User: The target is a Secretin/TonB short N-terminal domain-containing protein from Gammaproteobacteria, and the binder is a 63-residue minibinder.

Target sequence: MWKLVFSAVLSSSLLLNGCAPSQTSSIPDLGGNCDKIASYNIDFKRFDEVAQQLVHATGCMIETDLSKYGHIQPHRIRGTMSIRQALRIAIQGTPLKIIHEEKNKITIGQQ

Starting binder: MIVKVKFRGKEIELDVSGARLYPYARDGKVSYYVVTEKGLIMDLDNFDEESKKLLIEILKKRQ

Modelled complex:
Amino acid sequence: MWKLVFSAVLSSSLLLNGCAPSQTSSIPDLGGNCDKIASYNIDFKRFDEVAQQLVHATGCMIETDLSKYGHIQPHRIRGTMSIRQALRIAIQGTPLKIIHEEKNKITIGQQ
Amino acid sequence: MIVKVKFRGKEIELDVSGARLYPYARDGKVSYYVVTEKGLIMDLDNFDEESKKLLIEILKKRQ
Repeated sequence: MWKLVFSAVLSSSLLLNGCAPSQTSSIPDLGGNCDKIASYNIDFKRFDEVAQQLVHATGCMIETDLSKYGHIQPHRIRGTMSIRQALRIAIQGTPLKIIHEEKNKITIGQQ
Repeated sequence: MIVKVKFRGKEIELDVSGARLYPYARDGKVSYYVVTEKGLIMDLDNFDEESKKLLIEILKKRQ
């Protein structure tokens, strides 16, 4: 009889890259030096340079093998966050992983 | 060799056997960080002054 006219169904929502777990809301907070919030704008070419700046800023200790890993180019870090979050950002796209996390110490290595 | 030092207001025991001291420039002067044999990285500006002097004396004498 008449024309059906307007069925707009634009709901392709999306999926979901949002699924990319870009959120780090599960970062532990153990109430120590590694949980202190600081502001960073770090774009160094070497992980050893980043590690030194992070430990200076917070007093969090980093345990890693700098002779093996110090040359790795880290992801830039920009923003206000804990050193735990900063390290997770710095190692994105690198072979490095956080191996162990303590109140005042974070261990970085390769799986 | 384990030493007692004060790090950010808390006493810790630090194994300085095989540790090395690394200079860097900060604010127009020389600062240091230490890397222990196990790979623990700490900045000397985070120790109290007495502990910082002790670490410098021990580690620079060795290096």

What is the site like?

Advisor: It combines a helix bearing target Q52, V55 and H56, a loop through T58 and G59, and a strand from M61 to E63. The binder's fifth strand pairs with that strand. All structures and binding outcomes here are computed, not measured.

User: What does R8K/K38D do to the binder?

Advisor: Both are loop positions. R8 hydrogen-bonds to the target's T58 backbone and rests against T58 and G59, near the like-charged K36; K38 grazes target E63 and T64. The calculation strongly disfavors this candidate. No reliable pose emerges, so contacts cannot show which mutation is responsible. The starting design remains the baseline, which changes only when a candidate improves on it.

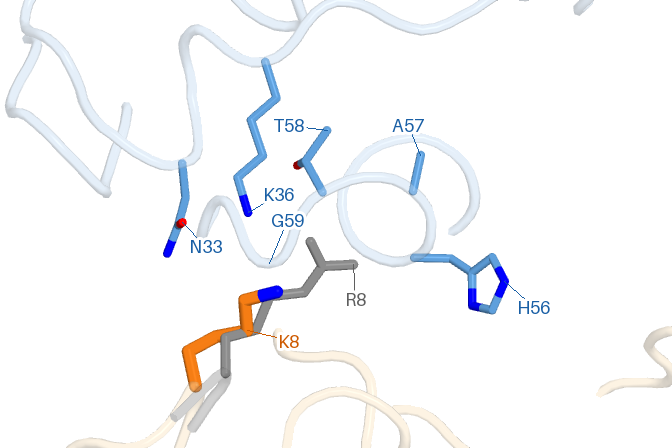
R8K beside target K36, T58 and G59, with the old side chain gray, the new one orange and target residues blue. Only one of the repeated predictions is pictured each time, with dashes for its possible hydrogen bonds; the text follows the consensus of the predictions, so the two can differ.

User: What about R26M/D45L?

Advisor: R26, on the third strand, hydrogen-bonds to target H56, which the binder's loop residue D45 also touches. The modelled interface deteriorates. M26 meets H56 without the bond, L45 hardly reaches it, and binder Y24 loses its bond to target Q52. Trading polar groups for hydrophobic ones probably costs useful interactions.

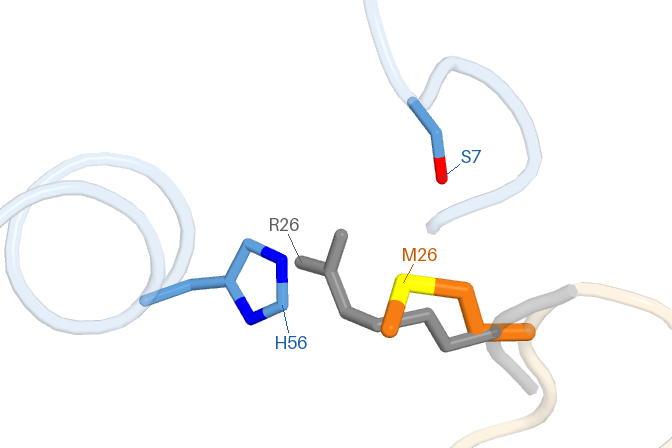
R26M near target S7 and H56, with the old binder overlaid on the new pose.

User: And R26N/K38L?

Advisor: This replaces the arginine bonded to target H56 and the lysine skimming target E63 and T64. By the model, it is much less likely to bind, and its placement is uncertain. Asparagine may be too short to reach H56, but K38L could also contribute.

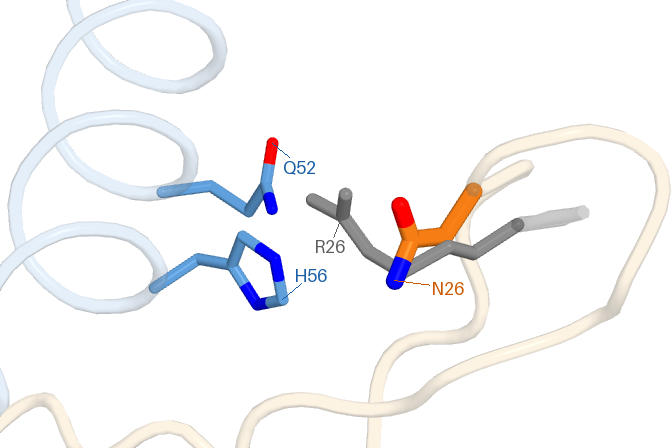
R26N with target Q52 and H56.

User: How does Y24K fare alone?

Advisor: Y24, on the third strand, lies against target Q52 and hydrogen-bonds to it. The mutation is expected to hurt badly. Lysine only brushes target E49 and Q52, and the losses spread: binder R26 and D43 lose their bonds to H56 and Q52, and binder I41 leaves V55. The ring may help seat the sheet against the target helix.

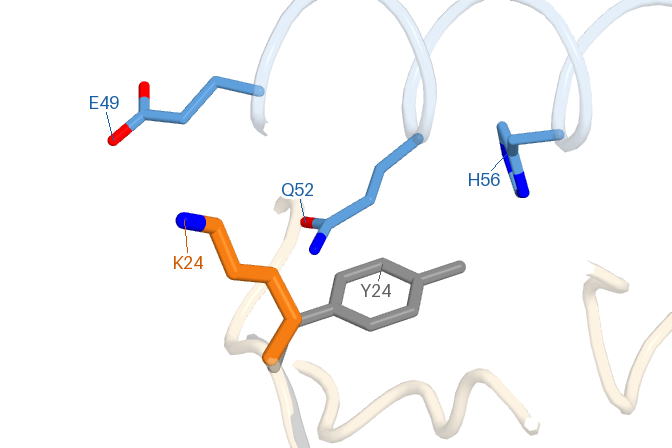
Y24K with target E49, Q52 and H56.

User: What happens with F7L?

Advisor: F7, on the first strand, contacts target G59 and M61. The modelled interface improves, and F7L enters the baseline. Leucine keeps the M61 contact, while binder I12 gains M61 and binder N46 gains G59, although Y24 and D43 lose their bonds to target Q52. A smaller hydrophobic side chain may let its neighbors settle closer.

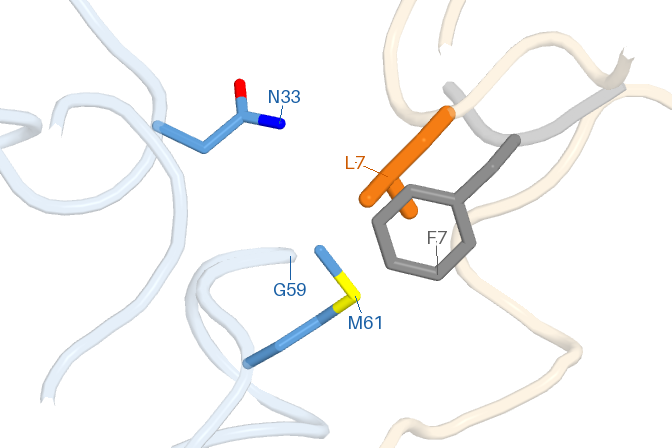
F7L with target N33, G59 and M61.

User: And I12D/N46Q on that baseline?

Advisor: I12, on the second strand, touches target M61; loop residue N46 bonds to the target backbone at V55 and H56. The pair is disfavored by the calculation. D12 scarcely meets M61, though binder L14 now reaches it, and Q46 keeps the H56 bond but loses V55. Either a charge beside methionine or the longer amide could be the cost.

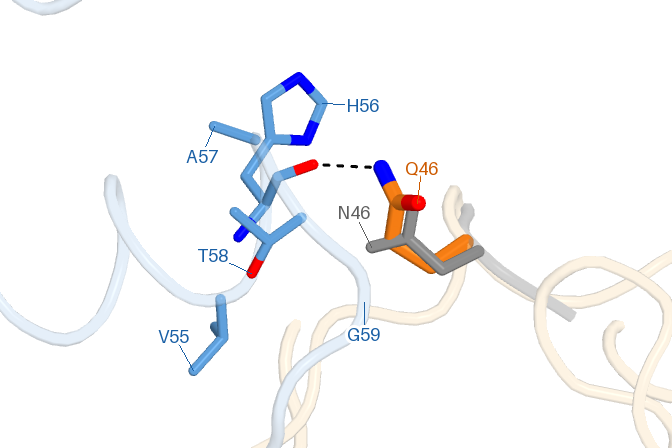
N46Q with target V55, H56 and G59.

User: What of R26K/Y33F?

Advisor: R26 bonds to target H56, and Y33, on the fourth strand, leans on target Q52. The calculation has no clear preference, so the baseline stands. Lysine preserves the bond, and phenylalanine touches Q52, V55 and H56. Both seem to retain the chemistry that matters.

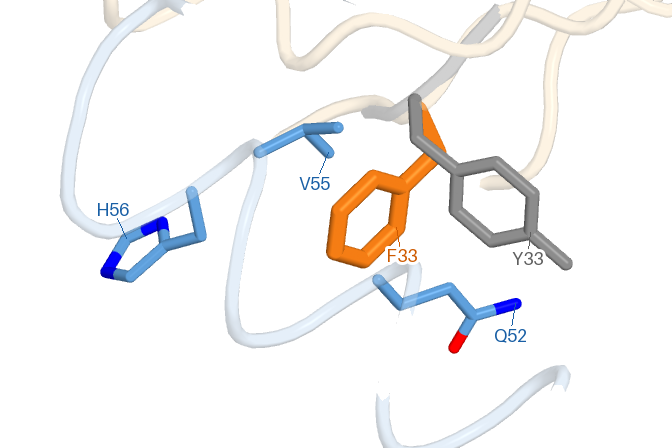
Y33F with target Q52, V55 and H56.

User: How about Y24D/R26D?

Advisor: In this baseline Y24 only skims target H56, while R26 bonds to it. The modelled interface deteriorates sharply. D24 gains a hydrogen bond to target Q52, but D26 has no lasting contact. Short acidic side chains probably cannot cover the helix as the originals do.

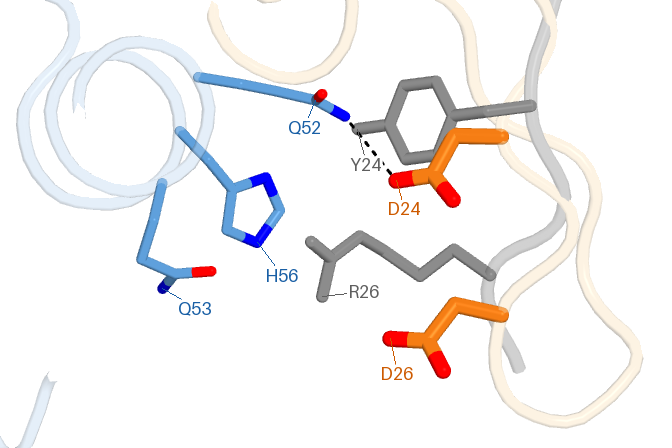
Y24D/R26D with target Q52, Q53 and H56.

User: And Y24F/R26E?

Advisor: The same light touch and hydrogen bond at target H56 are involved. This candidate is less likely to bind, by the model. F24 nestles against target F44, E49 and Q52, while E26 merely grazes F44 and Q53. The added ring contacts apparently fail to make up for leaving H56.

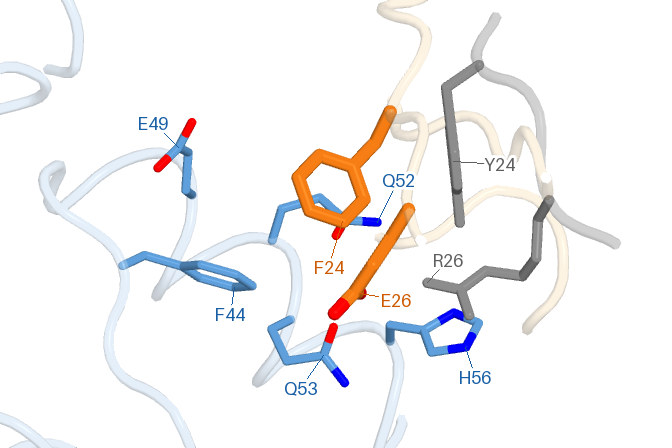
Y24F/R26E with target F44, E49, Q52, Q53 and H56.

User: What does L40Y/I41V do?

Advisor: Both sit on the pairing strand. L40 contacts target M61, E63 and K105; I41 contacts target V55, I62 and L66 and shares a backbone hydrogen bond with I62. The pair is heavily disfavored by the calculation, with no dependable pose. Tyrosine might crowd one face of the strand, or valine underfill the other.

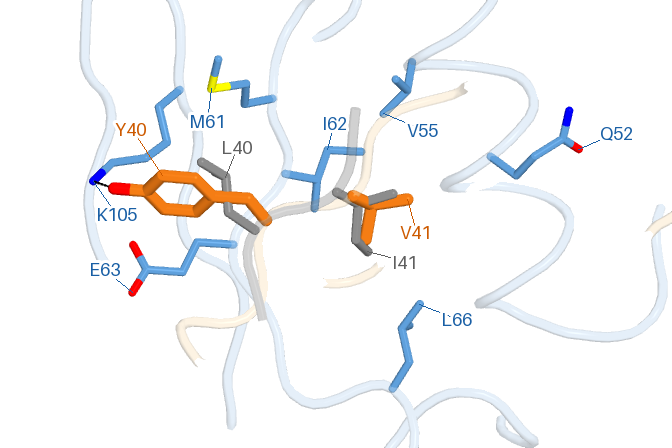
L40Y/I41V with target V55, M61, I62, E63, L66 and K105.

User: What about I12M/Y33F?

Advisor: I12 rests on target M61, and Y33 on target Q52. The calculation favors this candidate, which becomes the baseline. F33 keeps Q52, M12 lightly touches target M61 and N104, and binder L14 gains M61. Repacking around M61 may explain it, though this pair alone cannot assign credit.

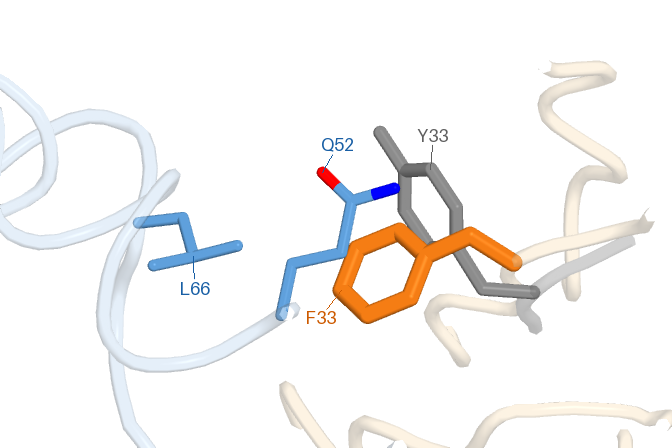
Y33F with target Q52 and L66.

User: And L40I/D43H?

Advisor: L40 lies against target M61, E63 and K105; D43, on the same strand, touches target V55 and bonds to H56. Predicted binding hardly changes, and neither mutation is kept. I40 retains leucine's partners, while H43 touches H56 without the bond. Binder Y24 trades its own H56 bond for contact with target E49 and Q52, so gains and losses may cancel.

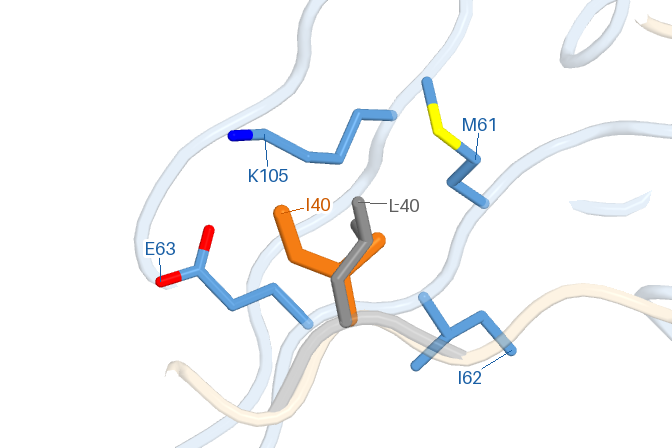
L40I with target M61, E63 and K105.

User: How does I41Y fare?

Advisor: I41 sits among target V55, I62 and L66, its backbone bonded to I62. The model makes this candidate far less likely to bind. Tyrosine keeps the backbone bond and touches I62 and L66, but loses V55. The space seems to suit a branched aliphatic side chain better than a long ring.

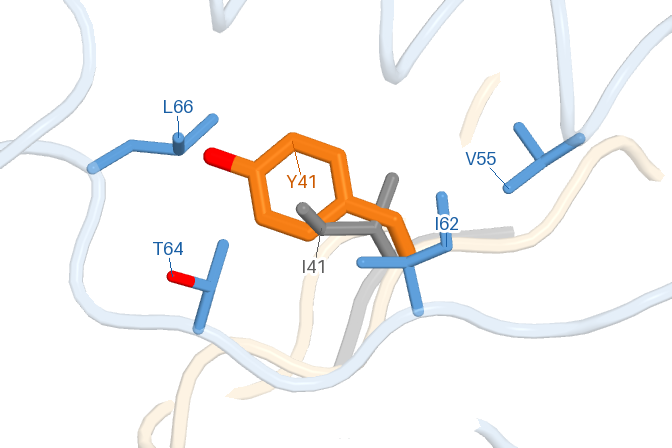
I41Y with target V55, I62 and L66.

User: What if F33Y restores that tyrosine?

Advisor: F33 contacts target Q52. The modelled interface is about as good, and F33 stays. Tyrosine makes the same contact, suggesting that the hydroxyl matters little and that I12M supplies more of the gain from I12M/Y33F.

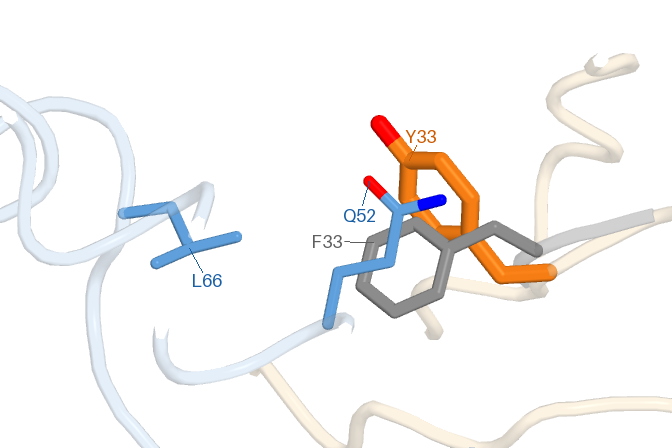
F33Y with target Q52 and L66.

User: And G39V?

Advisor: G39, on the pairing strand, shares a backbone hydrogen bond with target T64. Valine is expected to hurt greatly, and the binder finds no convincing placement. Glycine probably allows a close approach or backbone shape that a branched side chain prevents.

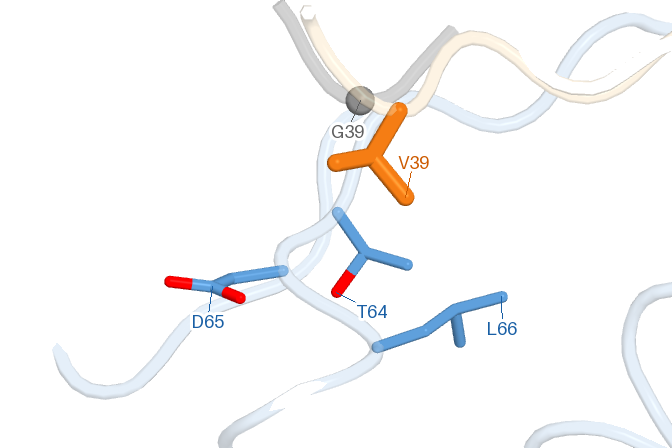
G39V with target T64, D65 and L66.

User: What does R8M do?

Advisor: R8 now bonds to the target backbone at A57 and T58, near target K36. The calculation is indifferent, so arginine stays. Methionine touches target G59 and makes neither bond. Relief from charge repulsion may offset that loss.

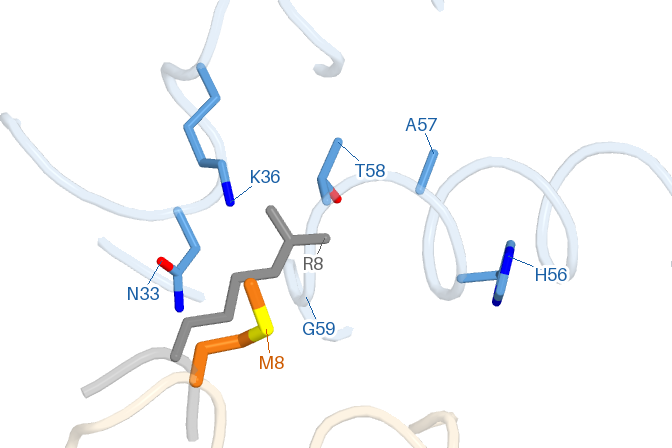
R8M with target K36, A57, T58 and G59.

User: How about K29T/L59I?

Advisor: Neither K29, on the fourth strand, nor L59, in the binder's helix, contacts the target consistently. Together the mutations are expected to help, and both join the baseline. The new residues also lack steady target contacts, so the interface does not explain the gain. An effect on the binder's own fold is possible.

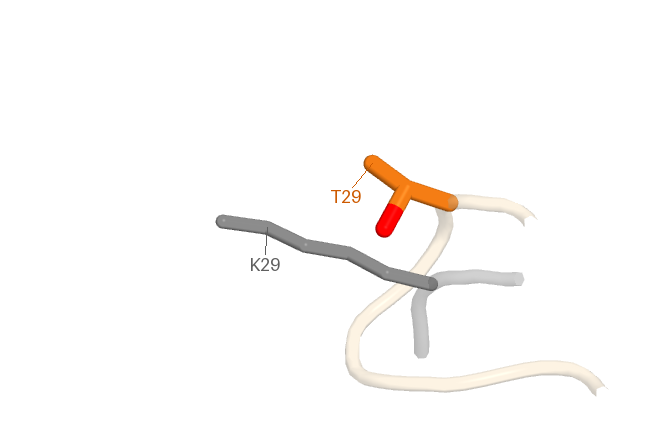
K29T, with no target residue close enough to draw.

User: And R8K by itself?

Advisor: Here R8 bonds to the target backbone at H56, A57 and T58. The candidate is about equally likely to bind, by the model, and is not kept. Lysine loses those bonds but touches target G59, still near K36. This tolerance points toward K38D as the trouble in R8K/K38D, although the baseline differs.

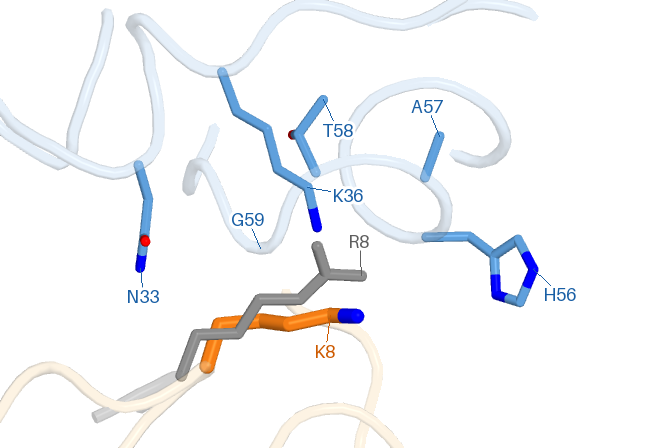
R8K with target K36, H56, A57, T58 and G59.

User: What about K10Q?

Advisor: K10, on the second strand, brushes target G31, G32, N33 and N104. The mutation is expected neither to help nor to hurt, so lysine stays. Glutamine hydrogen-bonds to target K103 and binder D43 gains target V55, but R8 loses its bond to the H56 backbone, perhaps an even exchange.

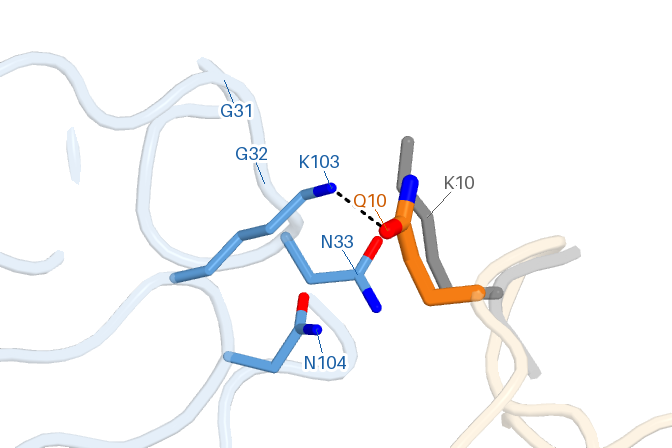
K10Q with target N33, K103 and N104.

User: Which design is best overall?

Advisor: The calculation strongly favors F7L/I12M/K29T/Y33F/L59I over the start, and it is the best of the series.

Final binder: MIVKVKLRGKEMELDVSGARLYPYARDGTVSYFVVTEKGLIMDLDNFDEESKKLLIEIIKKRQ

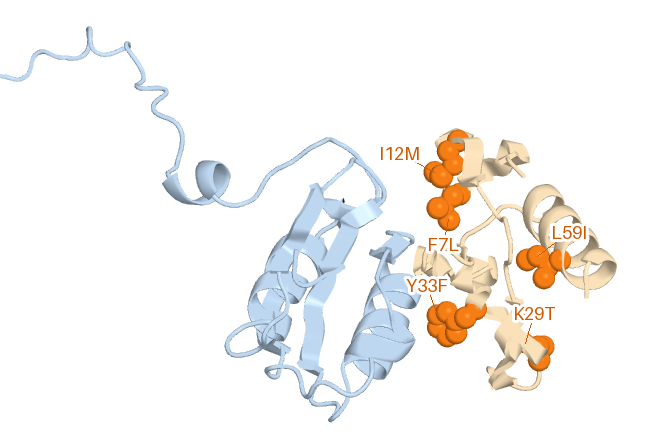
The final complex, with the target pale blue, the binder pale orange and side chains that differ from the start as orange spheres.

User: What does this target want from a binder?

Advisor: The predictions favor a strand paired with target I62 and T64, with glycine at binder position 39, an aliphatic residue at 40 and isoleucine at 41. Around target M61 they favor a hydrophobic cluster of binder L7, L14, L40 and M42, with M12 nearby against target N104.

Facing the target helix, they favor tyrosine at binder position 24, a long positive side chain at 26 and either phenylalanine or tyrosine at 33. Binder N46 and D43 add hydrogen bonds there, though position 43 appears tolerant, as do 8 and 10.

The calculations argue against valine at 39, tyrosine at 41 and lysine at 24. Acids at 12, 24, 26 or 38 also look risky, but that evidence comes only from paired mutations.